Shaping a nanobody against an EthD domain-containing protein

The target was an EthD domain-containing protein from Candidatus Schekmanbacteria, possibly just one domain of it. Its sequence was: MLNIIVCYRLKPEVTNEEYEKYFKQEKYPLVMSFPSVNTFKLNRVMETLEGKGTADYVGVLEIESLASYQRDRETIEFQEFLSKWITFVEPSSINVSYVEEVRI

The starting binder was a 122-residue nanobody: QVQLVESGGGSVQPGGSLRLSCVVSGYTSDDYPVGWFRQVPGKGLEWVSGILVKEDYTYYADSVKGRFTISQDNAKNTVYLQMNSLKPEDTAMYYCAAAELSPRSPGKFKYWGKGTQVTVSS

Modelled complex:
Amino acid sequence: MLNIIVCYRLKPEVTNEEYEKYFKQEKYPLVMSFPSVNTFKLNRVMETLEGKGTADYVGVLEIESLASYQRDRETIEFQEFLSKWITFVEPSSINVSYVEEVRI
Amino acid sequence: QVQLVESGGGSVQPGGSLRLSCVVSGYTSDDYPVGWFRQVPGKGLEWVSGILVKEDYTYYADSVKGRFTISQDNAKNTVYLQMNSLKPEDTAMYYCAAAELSPRSPGKFKYWGKGTQVTVSS
Repeated sequence: MLNIIVCYRLKPEVTNEEYEKYFKQEKYPLVMSFPSVNTFKLNRVMETLEGKGTADYVGVLEIESLASYQRDRETIEFQEFLSKWITFVEPSSINVSYVEEVRI
Repeated sequence: QVQLVESGGGSVQPGGSLRLSCVVSGYTSDDYPVGWFRQVPGKGLEWVSGILVKEDYTYYADSVKGRFTISQDNAKNTVYLQMNSLKPEDTAMYYCAAAELSPRSPGKFKYWGKGTQVTVSS
């Protein structure tokens, strides 16, 4: 299972309600339109149980392959999506990882 | 009126370096993304690198990570692309672009320079 994990905080002036409305109406359909994306789940961090809270949201994208995801990222369409998305989030909080499930 | 002017292109051998400049004028907000794009003849535009001018936050296409560095000098209204370890596949016309942050076209790269040629040949 190949995933992209995206962690970030919202800008102080952006409420969870505003962001989740944007996610449901614009971000989710747009992200799902890219060829590399198989599934997209957004998780709201309800509480940081230990350590410093560094994220308000955790997005999980299941992707076809890293190469196909990289091709999508390099399109003007993907970068225009990012340009809008970045208006909601603290850019210094963004952390993006490519991960593989460690199976038992 | 927003205008972007690229410079610093040229010819270099593989492994060489170039620094591109993008002078941005006429922008009334400091909260805008600037991107570098490139185009090889017969192919579409490819995003290379971006910067959020206000936050000084930088990000890169995987094909250039570790080789290219985007930066800015706010006093000069200039965004730079330092290109090191150049390869023949980096040969392209390089464009800088700025996104419009308006209700009509939020996040669209509306403002484009005319481009500067980078040629990497052995």

The site was a largely helical surface running from about Gln70 to Pro91 of the target, with both charged and hydrophobic side chains. The nanobody met it with all three CDR loops and part of its framework. All structures and binding outcomes here are computed predictions, with no affinity measurements behind them.

Each design was made from, and compared with, the reference, meaning the best design up to that point. Mutated residues always belong to the binder, and the residues they touch belong to the target. Numbering is sequential along each chain.

1. In CDR3, Glu100 was changed to Asp and Pro106 to Ser. Glu100 had no steady target contact, while Pro106 lay against Lys84. The result was a predicted gain, and this design became the reference. Asp100 also stayed clear of the target, and Ser106 only grazed Glu80 and Lys84. These contacts do not explain the gain, though the loop may have settled more favorably.

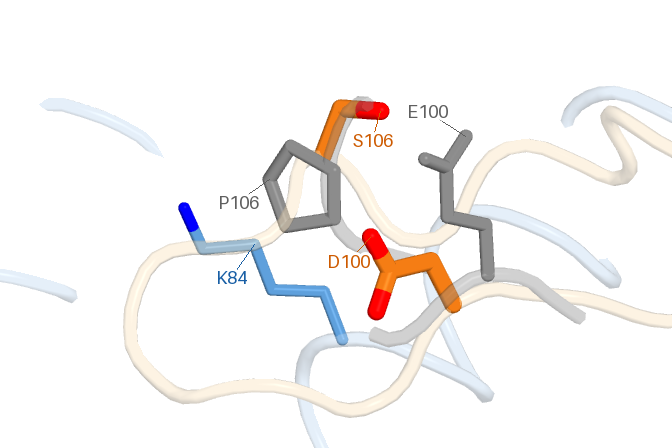
Pro106 to Ser and Glu100 to Asp near target Lys84, with old side chains gray, new ones orange and target residues blue. Dashes in these pictures mark polar contacts in a single prediction; the discussion ignores those that don't recur across predictions.

2. Two CDR2 mutations were paired, Glu55 to Asp and Tyr59 to Asp. Glu55 had rested on Pro91, and Tyr59 had brushed Gln79. A large predicted loss followed, and the binder could no longer be placed with confidence. Shortening one side chain and trading an aromatic ring for a charge may each have contributed.

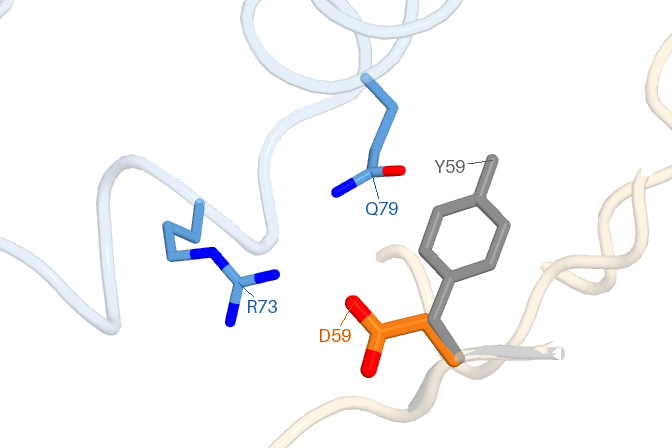
Tyr59 to Asp, overlaid on the reference pose, with target Arg73 and Gln79.

3. Pro33 to Phe, in CDR1, was combined with Gly107 to Ser, in CDR3. Both old residues had lightly touched Ser83, and Gly107 also Glu80 and Lys84. The pair gave a large predicted loss, with no reliable binding pose. Both mutations added bulk close to the same part of the helix, which may have crowded it.

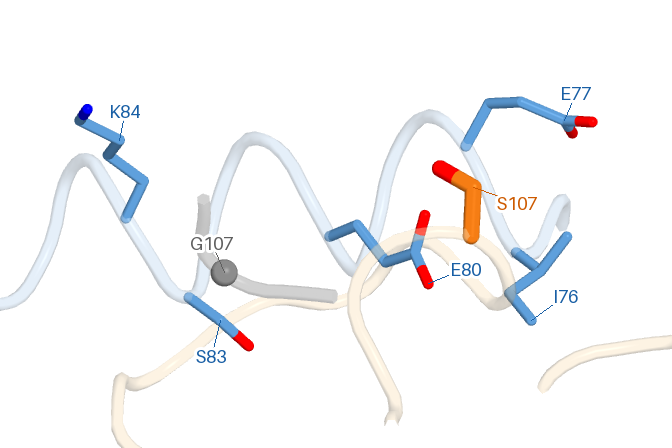
Gly107 to Ser, overlaid on the reference pose, near target Glu80, Ser83 and Lys84.

4. This design carried Tyr59 to Phe and Phe109 to Pro. Tyr59 had skimmed Gln79, whereas Phe109, in CDR3, lay against Gln79 and Glu80 and hydrogen-bonded to Glu80 through its backbone. The predicted loss was large, and the pose became uncertain. Proline lacks both an aromatic ring and a backbone NH, making it the likelier cause, although it was not tested alone.

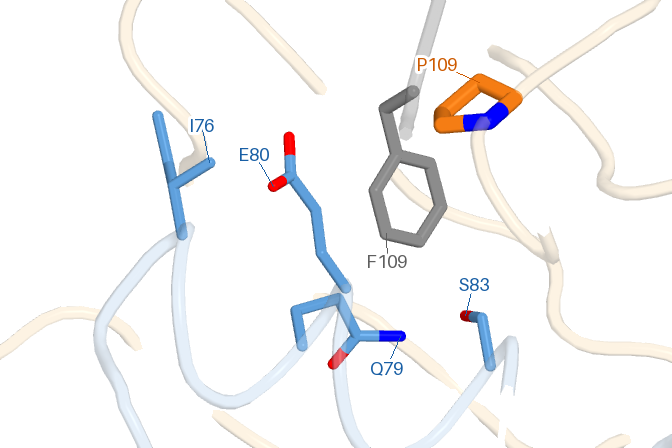
Phe109 to Pro beside target Ile76, Gln79, Glu80 and Ser83.

5. Glu55 to Arg and Tyr59 to Met altered the residues resting on Pro91 and brushing Gln79, respectively. This brought a large predicted gain and a new reference. Arg55 held no steady contact, but Met59 packed against Leu82, a hydrophobic partner that its flexible chain may have reached more easily than a ring could. In the framework, Trp47 lost its backbone hydrogen bond to target Glu74, and binder Asp62 replaced Glu46 as the like charge near that glutamate. Neither mutation could be credited alone.

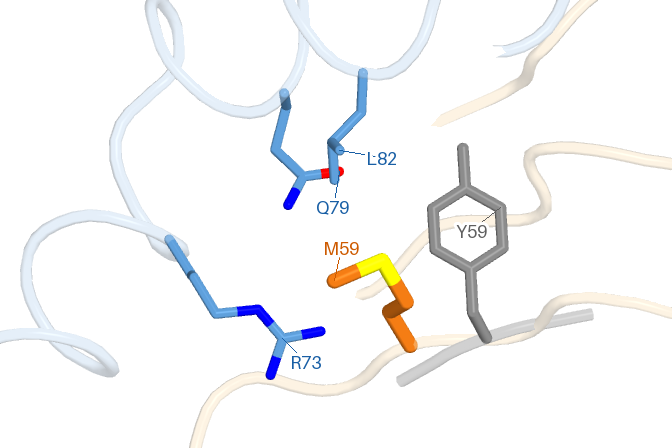
Tyr59 to Met with target Arg73, Gln79 and Leu82.

6. Pro33 to Ser was paired with Gly107 to Trp. Pro33 now sat against Ser83, and Gly107 still grazed Glu80, Ser83 and Lys84. The design suffered a large predicted loss, and no dependable complex emerged. Tryptophan probably needed far more room than glycine had occupied beside the helix, and removing proline may also have loosened CDR1.

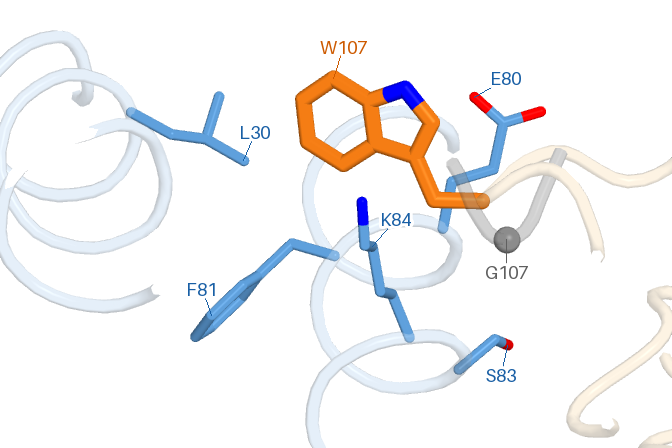
Gly107 to Trp, overlaid on the reference pose, near target Glu80, Phe81, Ser83 and Lys84.

7. The mutations were Pro33 to Asn and Phe109 to Val. Pro33 had contacted Ser83, and Phe109 had covered Ile76, Gln79 and Glu80 while keeping its backbone bond to Glu80. A large predicted loss left the binding position unresolved. Valine retains a backbone NH but offers much less surface, which suggested that the ring itself mattered, though Asn33 may have shared the blame.

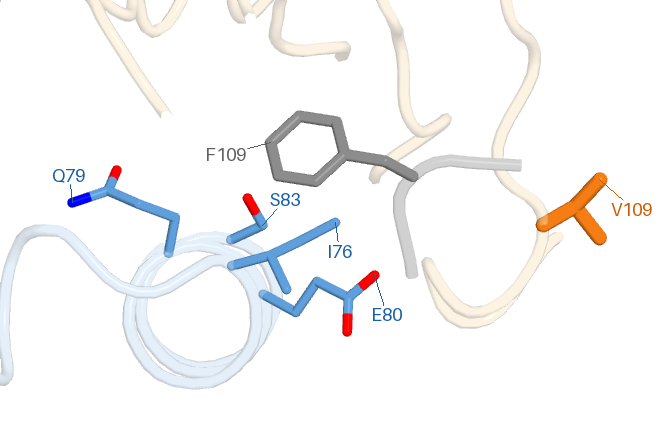
Phe109 to Val, overlaid on the reference pose, with target Ile76, Gln79, Glu80 and Ser83.

8. Tyr57 to Leu, in CDR2, accompanied Gly107 to Ser. Tyr57 had leaned on Ile94, and Gly107 had lightly met Glu80, Ser83 and Lys84. The outcome was a predicted loss. Leu57 only just reached Ile86 and Ile94, while Ser107 pressed against Ser83 and Lys84. Thinner packing at 57 or crowding at 107 could account for it, a reminder that closer contact is not always favorable.

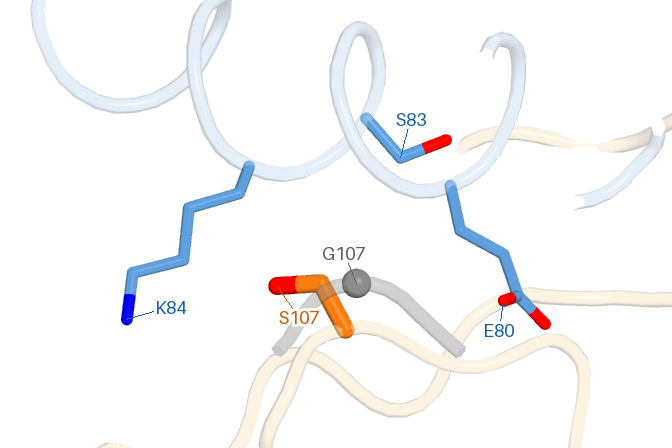
Gly107 to Ser with target Glu80, Ser83 and Lys84.

9. Leu52 to Val, in CDR2, was tried with Gly107 to Tyr. Leu52 had only brushed Ile86, and Gly107 had skirted Glu80, Ser83 and Lys84. Together they produced a large predicted loss. The binder shifted, with Val52 against Ile86 and Tyr107 against Ser83, Lys84 and Thr87. Binder Leu101 left Thr87, and Phe109 lost both its packing and its backbone bond to Glu80. The tyrosine plausibly wedged CDR3 away from its usual hold.

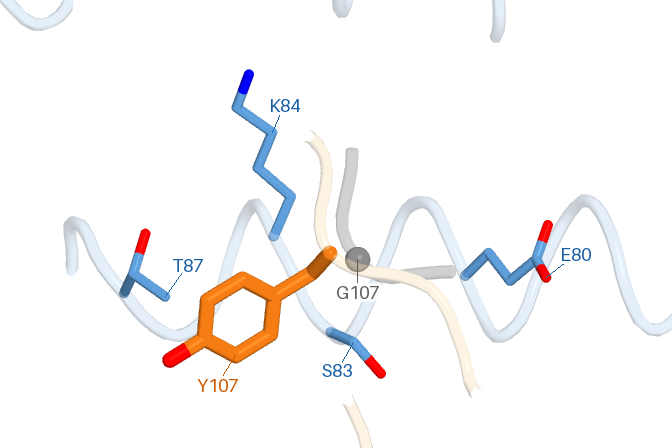
Gly107 to Tyr with target Glu80, Ser83, Lys84 and Thr87.

10. Within CDR2, Leu52 to Pro and Tyr57 to Ser replaced a light contact with Ile86 and a firmer one with Ile94. The predicted loss was large. Neither new residue touched the target steadily, the pose moved, and binder Met59 came off Leu82. The smaller side chains probably left this hydrophobic patch poorly covered, and proline may have distorted the loop.

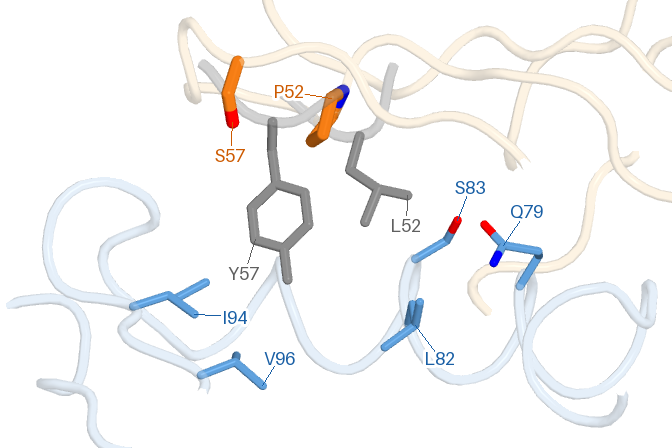
Leu52 to Pro and Tyr57 to Ser near target Leu82, Ser83, Ile94 and Val96.

11. Pro33 to Leu was joined with Gly107 to Ser. Pro33 had packed against Ser83, with Gly107 just touching Glu80, Ser83 and Lys84. This gave a large predicted loss. In a shifted pose, Leu33 met Ser83, and Ser107 lay against Ser83 and Lys84 with a backbone hydrogen bond to Ser83. Binder Arg55 formed a salt bridge with Glu90 and Trp47 regained its bond to Glu74, but Met59 left Leu82. The added polar contacts apparently could not pay for the displacement.

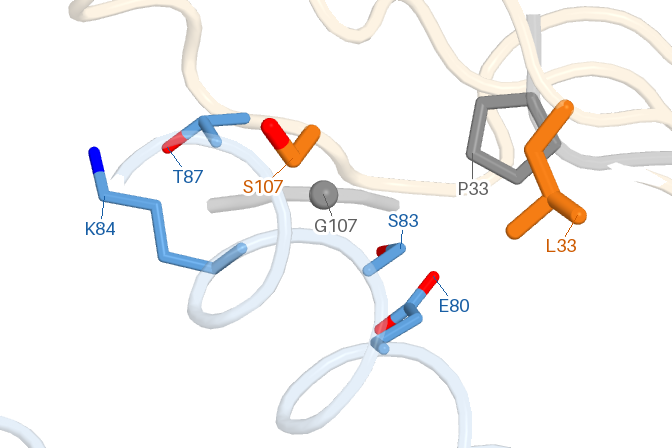
Gly107 to Ser and Pro33 to Leu with target Glu80, Ser83, Lys84 and Thr87.

12. Pro33 to Lys came with Arg55 to Glu, which restored the starting residue there. Pro33 had rested on Ser83, while Arg55 had no lasting contact. A predicted gain made this the reference. Lys33 hydrogen-bonded to Gln79 and Ser83, and Glu55 returned to Pro91. Binder Trp47 gained packing on Arg73 and its backbone bond to Glu74, while Met59 lost Leu82 and Asp62 lost a backbone bond to Glu74. Lysine's long, amine-tipped chain seemed suited to this polar spot, though its effect was not separated from that of Glu55.

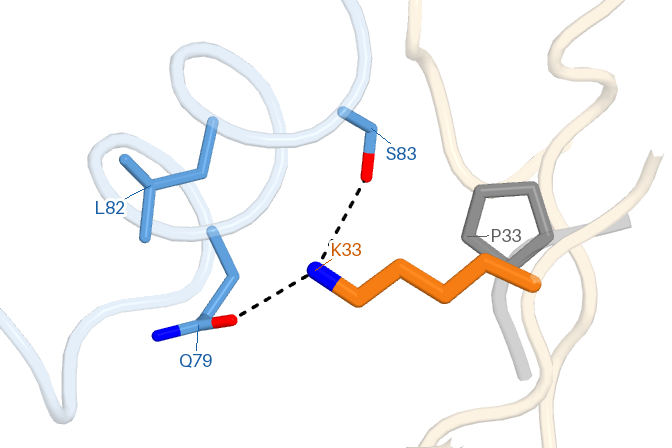
Pro33 to Lys with target Gln79, Leu82 and Ser83.

13. Both mutations lay in CDR3, Leu101 to Asp and Gly107 to Ser. Leu101 had nestled against Ser83 and Ile86, and Gly107 had grazed Glu80, Ser83 and Lys84. There was a large predicted loss, without a trustworthy pose. A carboxylate beside hydrophobic Ile86 would be costly to strip of water, and Ser107 may have compounded the problem.

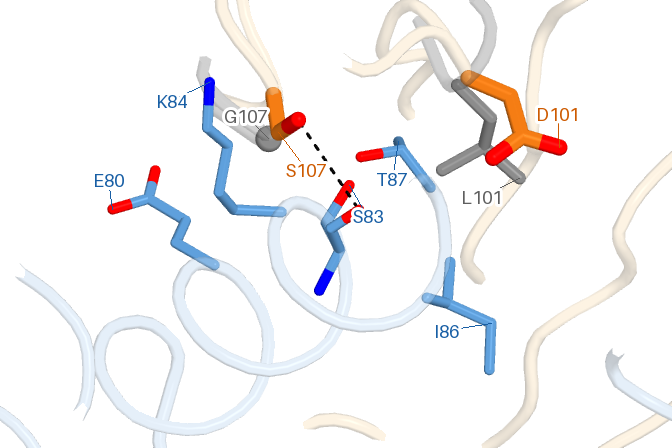
Gly107 to Ser and Leu101 to Asp near target Glu80, Ser83, Lys84, Ile86 and Thr87.

14. Leu52 to Phe was combined with Arg104 to Glu, in CDR3. Leu52 now bridged Ile86 and Pro91, while Arg104 scarcely reached Lys84. The design showed a predicted loss. Phe52 packed on Leu82 and Ile86 but not Pro91, and Glu104 found no steady partner despite being opposite in charge to Lys84. Binder Trp47 lost its Arg73 packing and its bond to Glu74. The larger ring may have reseated the binder, at a cost that new contacts from Lys33, Asp62 and Phe109 did not offset.

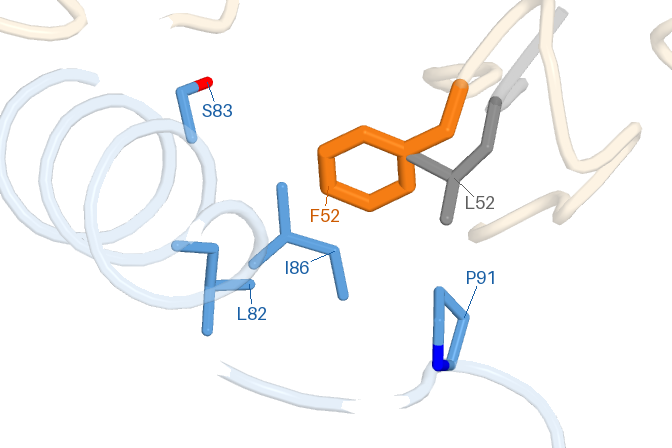
Leu52 to Phe with target Leu82, Ser83, Ile86 and Pro91.

15. Leu101 to Trp and Gly107 to Tyr placed two aromatic residues in CDR3. Leu101 had packed against Ser83 and Ile86, and Gly107 had brushed Glu80, Ser83 and Lys84. A large predicted loss resulted, and the model settled on no convincing pose. The loop probably lay too close to the helix to accommodate so much extra volume.

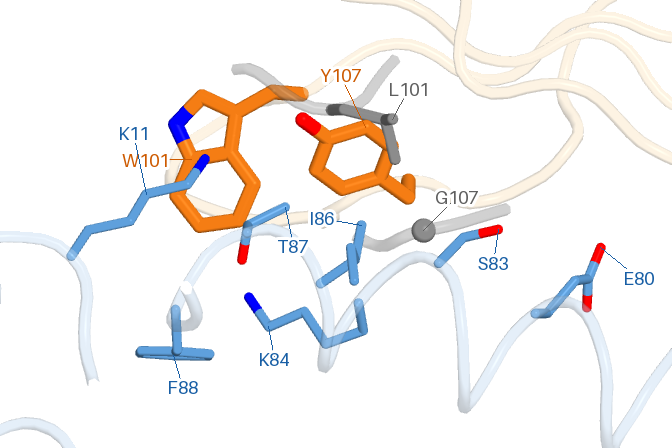
Leu101 to Trp and Gly107 to Tyr, overlaid on the reference pose, near target Ser83, Lys84, Ile86 and Thr87.

16. Leu101 to Phe was made alongside Phe109 to Ala. Leu101 had contacted Ser83 and Ile86, and Phe109 had lain on Gln79 and Glu80 with its backbone bond to Glu80. The predicted loss was again large, and the placement unreliable. Alanine removed most of the packing surface at 109, and a ring at 101 may have fitted less well than leucine.

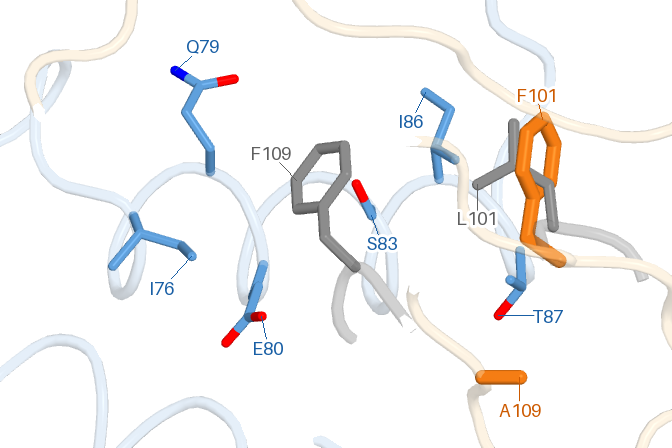
Leu101 to Phe and Phe109 to Ala, overlaid on the reference pose, near target Gln79, Glu80, Ser83 and Ile86.

17. Gly107 to Asn and Phe109 to Arg changed two residues facing Glu80. Gly107 had grazed it along with Ser83 and Lys84, while Phe109 had hydrogen-bonded to it and packed on it and Gln79. They yielded a large predicted loss and no well-defined complex. Arginine might in principle pair with Glu80, but charge seemingly could not make up for the lost ring and the added bulk at 107.

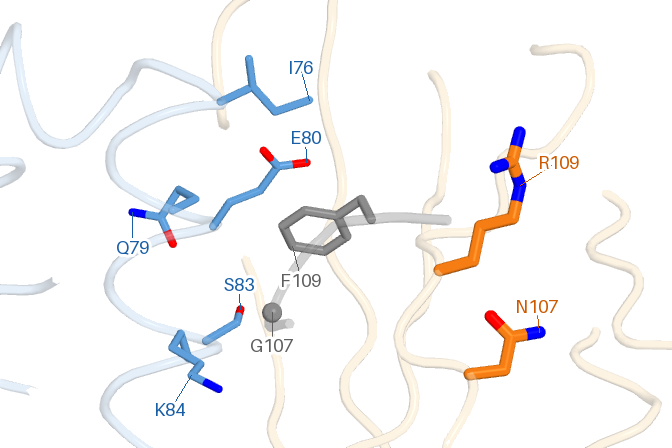
Phe109 to Arg and Gly107 to Asn, overlaid on the reference pose, near target Gln79, Glu80, Ser83 and Lys84.

18. Leu52 to Tyr was paired with Ser106 to Thr. Leu52 had spanned Ile86 and Pro91, and Ser106 had skimmed Glu80 and Lys84. The change amounted to a predicted loss. Thr106 kept the same faint contacts, whereas Tyr52 held Ile86 but missed Pro91. Binder Lys33 and Asp62 gained hydrogen bonds involving backbone atoms, but Trp47 left Arg73 and Asp62 lost its bond to Gln70. As with Phe52, a ring seemed to fit less well than leucine.

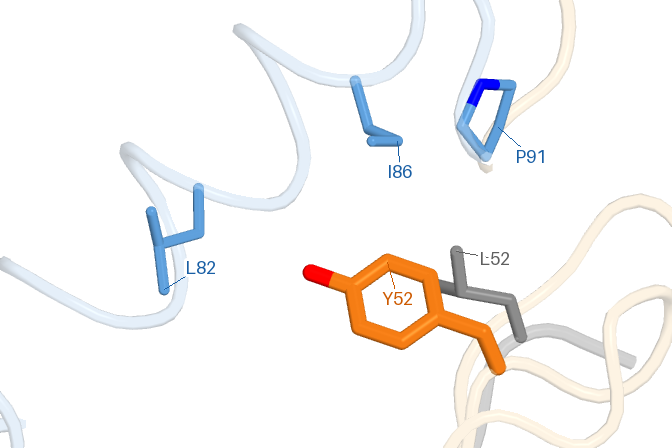
Leu52 to Tyr with target Leu82, Ile86 and Pro91.

Design 12 was the best overall, with a large predicted gain over the start and a confidently modelled interface. It carried Pro33 to Lys, Tyr59 to Met, Glu100 to Asp and Pro106 to Ser, and its sequence was: QVQLVESGGGSVQPGGSLRLSCVVSGYTSDDYKVGWFRQVPGKGLEWVSGILVKEDYTMYADSVKGRFTISQDNAKNTVYLQMNSLKPEDTAMYYCAAADLSPRSSGKFKYWGKGTQVTVSS

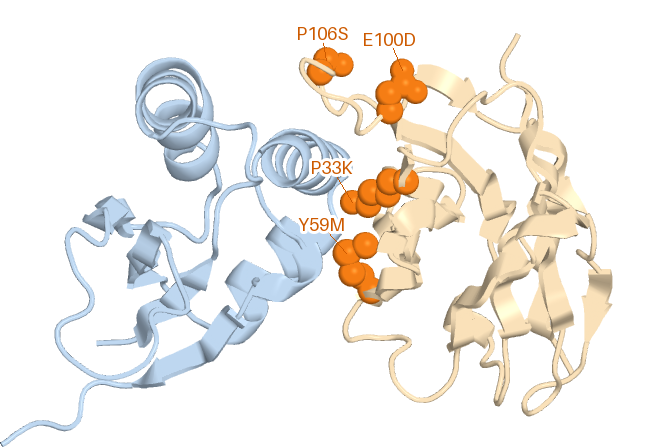
The final complex, with the target pale blue, the binder pale orange and side chains that differ from the start shown as orange spheres.

Because mutations always came in pairs, lessons about single positions remain inferences. The predictions favored a CDR3 lying close along the target helix, with an aromatic Phe109 on Gln79 and Glu80, a Lys108 salt bridge to Glu80, a medium-sized aliphatic Leu101 on Ser83 and Ile86, and a Ser105 backbone bond to Lys84. Gly107 appeared to suit its place by having no side chain.

In CDR1, the predictions favored a long hydrogen-bond donor, Lys33, reaching Gln79 and Ser83. In CDR2, they favored Leu52 across Ile86 and Pro91, with Glu55 also on Pro91. Met59 belonged to the best designs, although its Leu82 contact did not persist. The unmutated framework completed the interface, with Phe37 and Trp112 on Ile76, Trp47 along Arg73, Glu74 and Gln79, and Asp62 bonded to Gln70. Binder Glu46 remained near the like charge of target Glu74, and relieving this was never tried directly.

Every design that replaced the binder's Gly107, Phe109, Leu101, Leu52 or Tyr57 gave a predicted loss. The predictions therefore favored keeping these residues, and avoiding bulk at 107, loss of the ring at 109, charge or rings at 101, and extra contacts that came at the price of a shifted pose.